A phenylalanine on a surface loop is the most distinctive residue of this site, which also takes in a short strand and a helix bearing a tyrosine and arginines. The target is a Uma2 family endonuclease from Streptomycetaceae, possibly a single domain of it, and the binder is a 65-residue helical minibinder. All structures and outcomes here are computed, and no statement about binding has been tested by experiment.

Target sequence: MERIPDSEETVRHLYSALRPARVSPYAANVERCVLLDKDNTTKPDVVVFDKTGLDVFELECVPPEAVALAVEVVSHGTRAADRFRKPGQYAEKGIPCYWRVERGLDDLPVVHEFHRDEEKGVYLPVARHEGVLRTSVPYPVEIDLAQVVEL

Starting binder: GIEEEVKKKIRKYLEKLKKEGRLGESAEELQFILTTRFSLDFEDDEEKVKKIVKEVYNEFMKEHQ

Computed backbone of the complex, before any changes:
């Protein structure tokens, strides 16, 4: 593995790795808006949501109560100020899991995994993943963080 | 049919991207975004949606270049 993925390649790889099995209630999208309130939306770089009871054909923005995971790749179109604002909005809306993806010391992706504290309504750090991400929330995944999706 | 409705949605999304000044982005990246977004509308048949997206994207770009 000689190439370092750029942020768009990282987003595509994470999306591809997060696509659930056919029998799962979960779906993943890139550039899918989440409805914060009637006048405000946001677009996580990758969103994983429970599609149970949703009309996915007509769906424009995902309701926040359906979202299981929001992923932000820091350098993927994200201004520095938005780096802190978006996770705050996700936690306020009850989104249970958040990943912040940054470049590590070797410029390869590092995933910081956060779970929402129900009592405080804020994200608490759970794990830092480099090389290979392994987690069971929102469902079991194993992701080689240095891989890229071929076009 | 649902295929024609998906094509209409792809075109509407491309019009939105045009208004946002995003049609200059990589054709490969835009087609990826469209494919992932509309695969859910087409029973999660990503390969079929990819073919439809490529067709509609190419037609749209010829009409709007």
């Amino acid at each position: 593995m000689e190439r370092i993925p750029d942020s768009e390649e990282t987003v595509r790889h994470l999306y591809s790795a997060l696509r659930p099995a056919r029998v799962s209630p979960y779906a993943a999208n890139v550039e899918r808006c989440v409805l914060l309130d009637k006048d405000n939306t946001t677009k996580p770089d990758v969103v994983v949501f429970d599609k149970t009871g949703l009309d996915v054909f007509e769906l424009e923005c995902v309701p926040p109560e359906a979202v299981a995971l929001a992923v932000e790749v820091v350098s993927h179109g994200t201004r520095a100020a938005d780096r802190f604002r978006k996770p705050g909005q996700y936690a306020e809306k009850g989104i249970p899991c958040y990943w912040r993806v940054e470049r590590g010391l070797d410029d390869l992706p590092v995933v910081h995994e956060f779970h929402r504290d129900e009592e405080k309504g804020v994200y608490l750090p759970v794990a830092r993943h480099e090389g290979v991400l392994r987690t069971s929330v929102p469902y079991p995944v194993e992701i080689d963080l240095a891989q890229v999706v071929e076009l | 049919g649902i295929e024609e409705e998906v094509k209409k949605k792809i075109r509407k999304y491309l019009e939105k991207l045009k208004k946002e000044g995003r049609l200059g982005e990589s054709a490969e990246e835009l087609q990826f975004i469209l494919t992932t977004r509309f695969s859910l509308d087409f029973e999660d048949d990503e390969e079929k949606v990819k073919k439809i997206v490529k067709e509609v994207y190419n037609e749209f770009m010829k009409e709007h270049q």

In the starting model, the binder's first helix rests against that phenylalanine, target F57. Its second helix runs past target Y15 and the stretch from N29 to R32, and its acidic D44 and E46 face target R19. Each step edits the binder and is compared with the running best, initially the starting design.

Step 1 is R22->Y + R37->E. Binder R22, in a loop, forms a salt bridge with target E31 and lies near the like charge of target K43. Binder R37, on the second helix, packs against target R32, another like charge, and pairs with target E60. The result is a large predicted loss. The variant cannot be placed on the target with confidence, so its contacts are unknown. Giving up the salt bridges may be the cause, but the two edits cannot be separated.

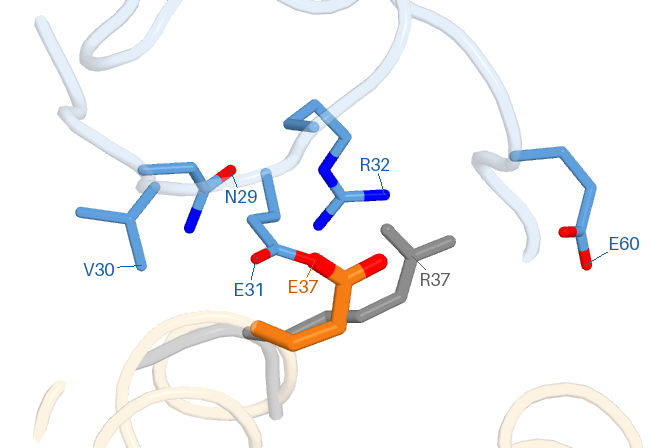
R37->E, laid onto the earlier design's pose near target N29, V30, E31, R32 and E60, with the old side chain gray, the new one orange and target residues blue. In every panel, a dashed line is a polar contact in that particular model; some don't hold up in repeat predictions, and the text doesn't count them.

Step 2 is D41->Y, where the aspartate on the second helix packs against target F57. Predicted binding is about unchanged, and D41 stays. The tyrosine lies against target V56 and F57 and hydrogen-bonds to their backbone. The added contacts do not explain the flat outcome.

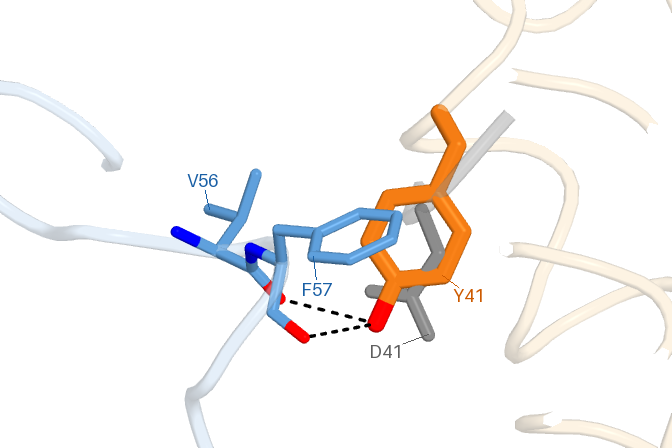
D41->Y beside target V56 and F57.

Step 3, R22->H + R37->Y, again replaces the binder arginines that pair with target E31 and E60. It is predicted to weaken binding. No reliable bound arrangement emerges. Both double edits remove R22 and put something new at 37, so neither position can be blamed alone.

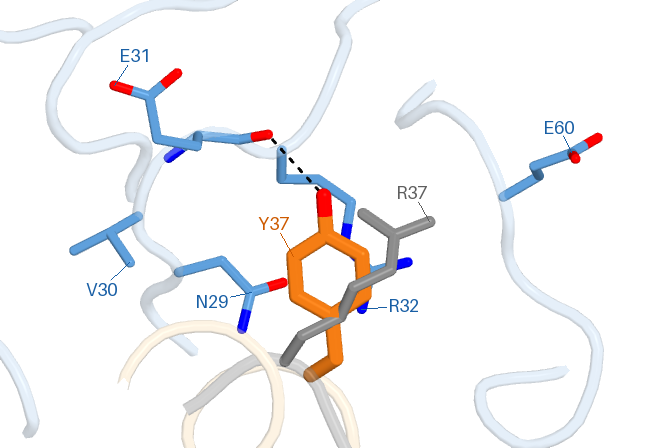
R37->Y with target N29, V30, E31, R32 and E60.

Step 4 is E46->H. The glutamate, on the third helix, packs against target R19 and forms a salt bridge with it. The variant is predicted to bind more weakly, and its position on the target is uncertain. Histidine is mostly neutral and cannot match a carboxylate as a partner for arginine, so the lost charge pair is a plausible cause.

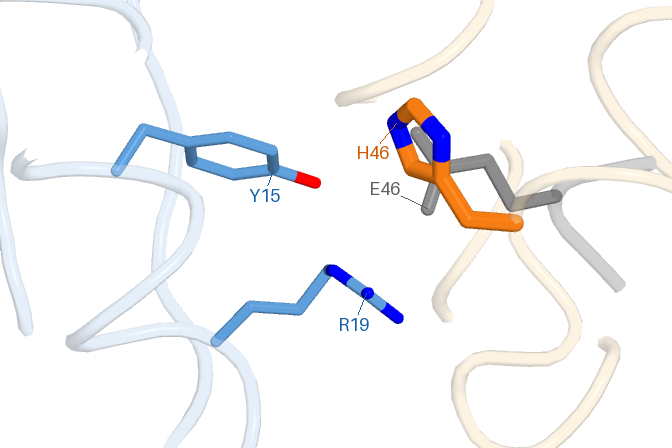
E46->H near target Y15 and R19.

Step 5 is E29->Y, on the second helix. The glutamate pairs with target R12 but also presses against the like-charged target E8. This edit is predicted to strengthen binding and enters the running best. The tyrosine still packs on E8 and now hydrogen-bonds to target E31. A neutral ring with a hydroxyl probably suits the space between these acids well enough to outweigh the lost salt bridge.

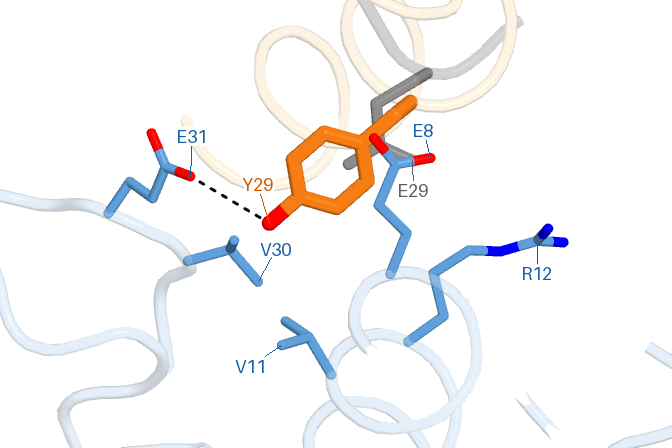
E29->Y among target E8, V11, R12, V30 and E31.

Step 6 is R37->Q. In the running best, the arginine lies against target R32 and hydrogen-bonds to the backbone of target E60. A predicted gain follows, and Q37 is carried forward. The glutamine packs on target N29 and R32 and hydrogen-bonds to the backbone of target V30 and E31, while its own backbone bonds to R32. Binder T36 also gains a bond to the V30 backbone, although binder Y29 loses its bond to E31 and binder D44 its salt bridge to target R19. The amide likely helps by removing repulsion and satisfying exposed backbone groups.

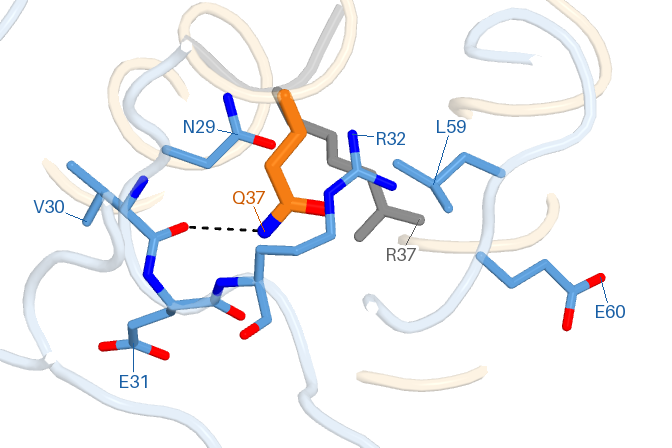
R37->Q with target N29, V30, E31, R32, L59 and E60.

Step 7, F32->W, changes the second-helix residue that sits on target R12, Y15 and V30. The predicted loss is large, and F32 stays. Tryptophan keeps those partners and reaches target V11, but binder Y29 loses its packing on V11 and binder T36 its bond to the V30 backbone. Despite polar contacts gained elsewhere, the bigger ring seems to crowd its neighbours.

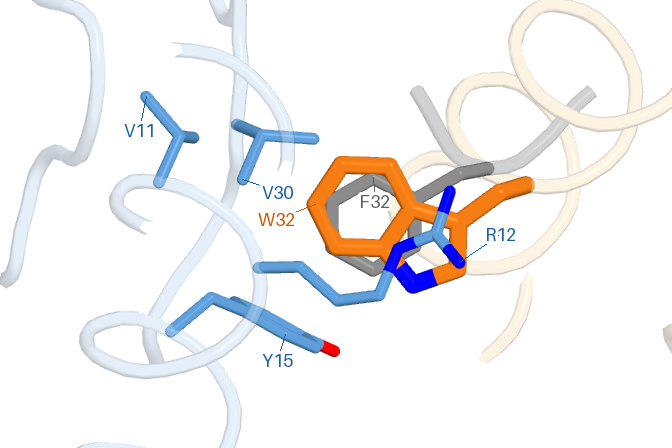
F32->W against target V11, R12, Y15 and V30.

Step 8 is F32->L, at the same contact with target R12, Y15 and V30. This design is predicted to bind more tightly and becomes the running best. Leucine touches the same residues, while binder Y29 now packs on V30 and recovers its hydrogen bond to target E31. Leucine ahead of phenylalanine, and phenylalanine ahead of tryptophan, suggests that a compact hydrophobic side chain lets the helix seat better.

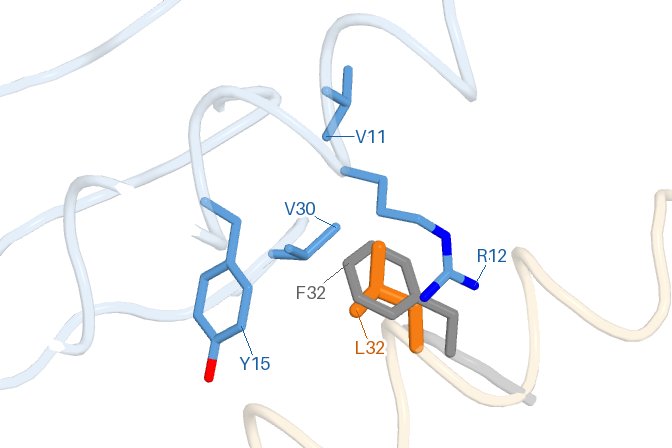
F32->L against target V11, R12, Y15 and V30.

Step 9 is Y29->F + I33->L. Binder Y29 packs on target E8, V11, V30 and E31 and hydrogen-bonds to E31, while I33, a turn further along the helix, covers V30 and E31. The pair is predicted to weaken binding greatly and is dropped. Phenylalanine keeps the packing but has no hydroxyl for the bond, and leucine loses touch with V30. Either change could account for the result.

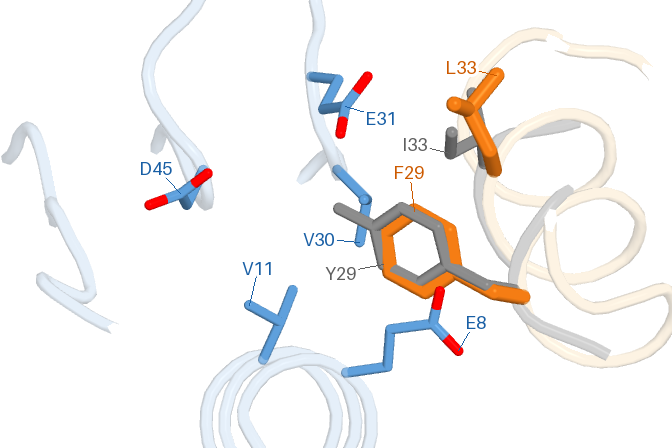
Y29->F + I33->L with target E8, V11, V30, E31 and D45.

Step 10 is T36->S, on the second helix. The threonine packs on target Y15, N29 and V30, bonds through its backbone to N29 and hydrogen-bonds to the V30 backbone. There is no appreciable predicted change, so the running best keeps T36. Serine makes all the same contacts, which suggests that the methyl group adds little.

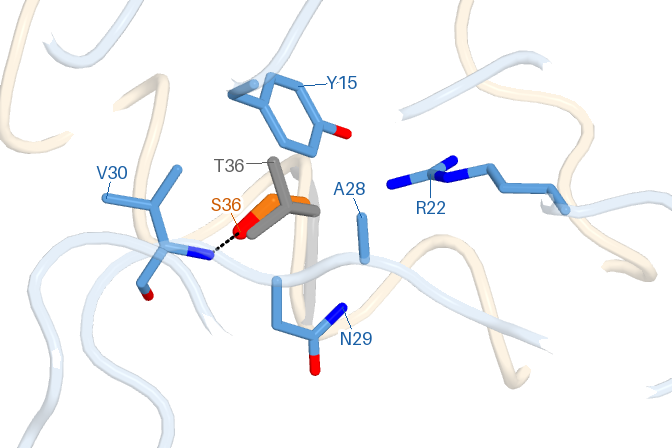
T36->S among target Y15, R22, A28, N29 and V30.

Step 11 is D44->G. This loop aspartate bonds through its backbone to target R19 and forms a salt bridge with target R22. Predicted binding holds level, and the edit is not adopted. Glycine keeps the backbone bond and gives up the salt bridge, so that charge pair appears to contribute little.

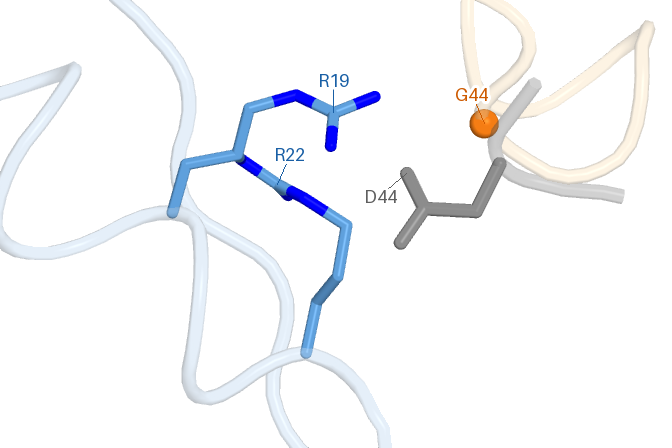
D44->G beside target R19 and R22.

Step 12 combines T36->S + D41->I, replacing the threonine on target Y15, N29 and V30 and the aspartate on target F57. Together they give a predicted gain, and both are carried forward. Serine preserves the threonine's contacts, isoleucine packs on F57, and binder K9 gains a salt bridge to target E58. Since T36->S alone was neutral, the difference points to D41->I, at least alongside serine. Tyrosine brought no gain at 41, so the branched aliphatic shape may matter more than simply removing the charge.

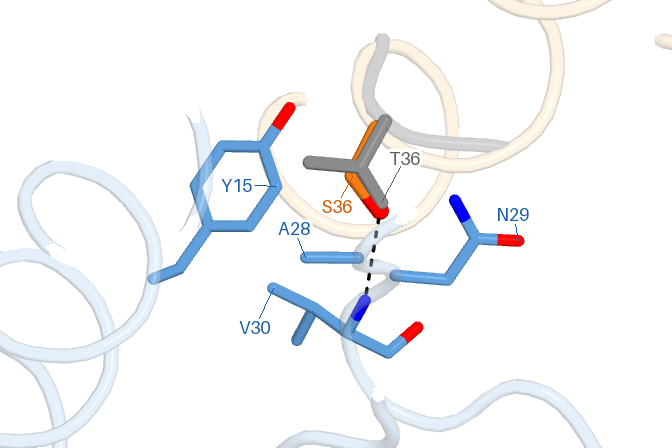
T36->S with target Y15, A28, N29 and V30.

Step 13 is Y29->V + I33->N. Binder Y29 now packs on target E8, V11, V30, E31 and H76 and hydrogen-bonds to E31 and H76, while I33 still covers V30 and E31. The variant is predicted to bind far more weakly. Valine reaches only E8 and E31, and asparagine trades packing for hydrogen bonds to the V30 and E31 backbone. Binder E20 and R22 also lose their salt bridges to target K43 and E31. Poorer coverage of the patch around V30 is a likely reason, though the share of each edit is unknown.

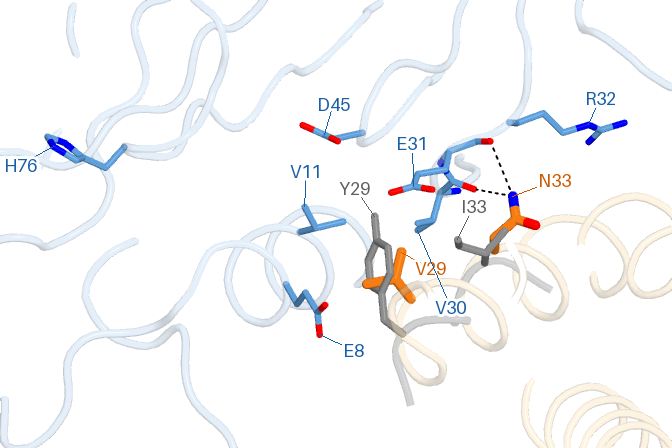
Y29->V + I33->N with target E8, V11, V30, E31, R32, D45 and H76.

Step 14 is D44->G + E46->D. Binder D44 has its backbone bond to target R19 and salt bridges to target R22 and K51. Binder E46 pairs with R19 and hydrogen-bonds to target Y15. Predicted binding is essentially the same, and the running best stands. Glycine bonds through its backbone to R19 and R22, and aspartate keeps the glutamate's contacts. Set beside the histidine result, this suggests that charge matters more than length at 46.

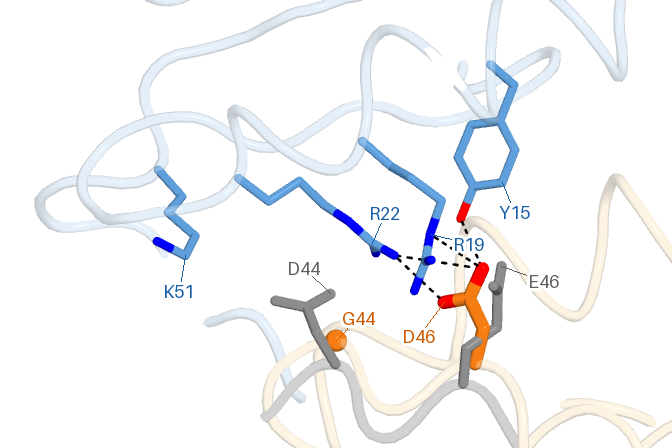
D44->G + E46->D near target Y15, R19, R22 and K51.

Step 15 is S36->R + I41->V. The serine is tucked against target Y15, N29 and V30, and the isoleucine lies on target F57. These edits bring a large predicted loss, with no dependable model of the complex. Arginine may be too long for a space that suits serine and threonine, but the valine could also contribute.

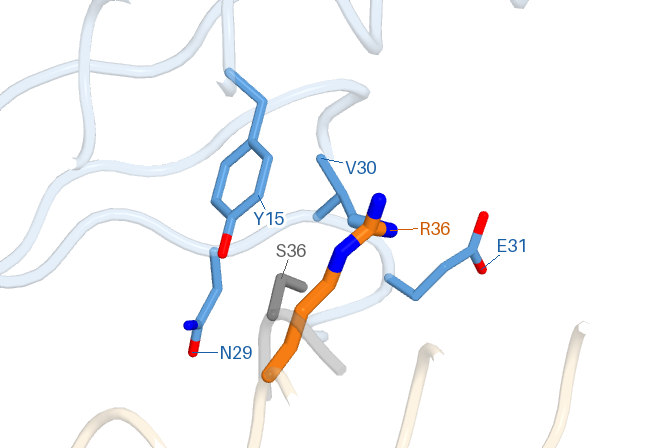
S36->R with target Y15, N29, V30 and E31.

Step 16 is E5->L + I41->V. Binder E5, on the first helix, and I41 both pack on target F57. The combination is predicted to weaken binding and is not kept. Both new side chains still touch F57, so the contacts offer no explanation, and neither edit is tested alone.

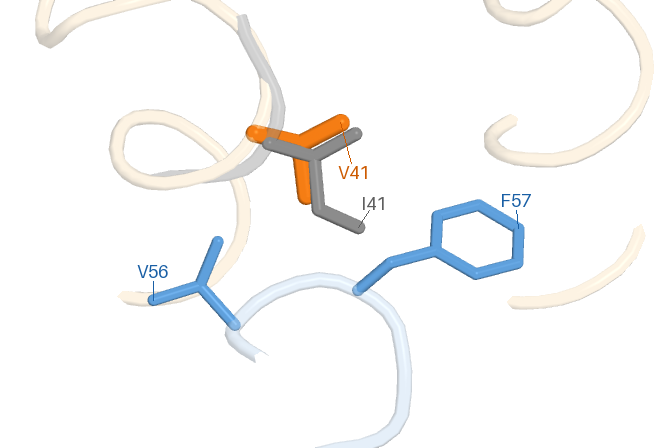
I41->V beside target V56 and F57.

The best design overall comes from step 12 and carries E29->Y + F32->L + T36->S + R37->Q + D41->I. It is predicted to bind far more tightly than the start, with a confidently modelled interface.

Final binder: GIEEEVKKKIRKYLEKLKKEGRLGESAEYLQLILTSQFSLIFEDDEEKVKKIVKEVYNEFMKEHQ

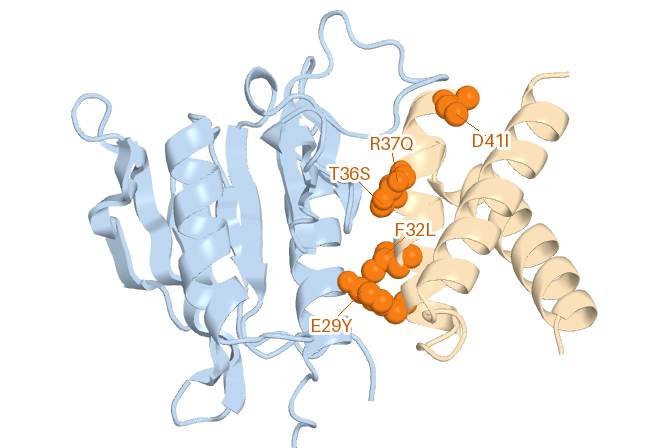
The final complex, with the target pale blue, the binder pale orange and the side chains that differ from the start as orange spheres.

The predictions favor an interface carried by the binder's second helix. Position 29 does best with tyrosine, which packs between target E8 and E31 and offers a hydroxyl. Position 32 prefers a compact hydrophobe such as leucine over target R12, Y15 and V30, with isoleucine retained beside it at 33. Position 36 takes serine or threonine, and 37 favors glutamine, a neutral partner for the target backbone at V30 and E31. Isoleucine at 41 joins binder I2, E5 and K9 around target F57. An acid at 46 suits target R19, whereas the side chain at 44 appears dispensable.

The predictions argue against like charges facing target E8 or R32, tryptophan at 32 and histidine at 46. With less certainty, because the edits came in pairs, they also discourage replacing binder Y29 and I33, removing binder R22, putting a long side chain at 36 or shortening I41 to valine.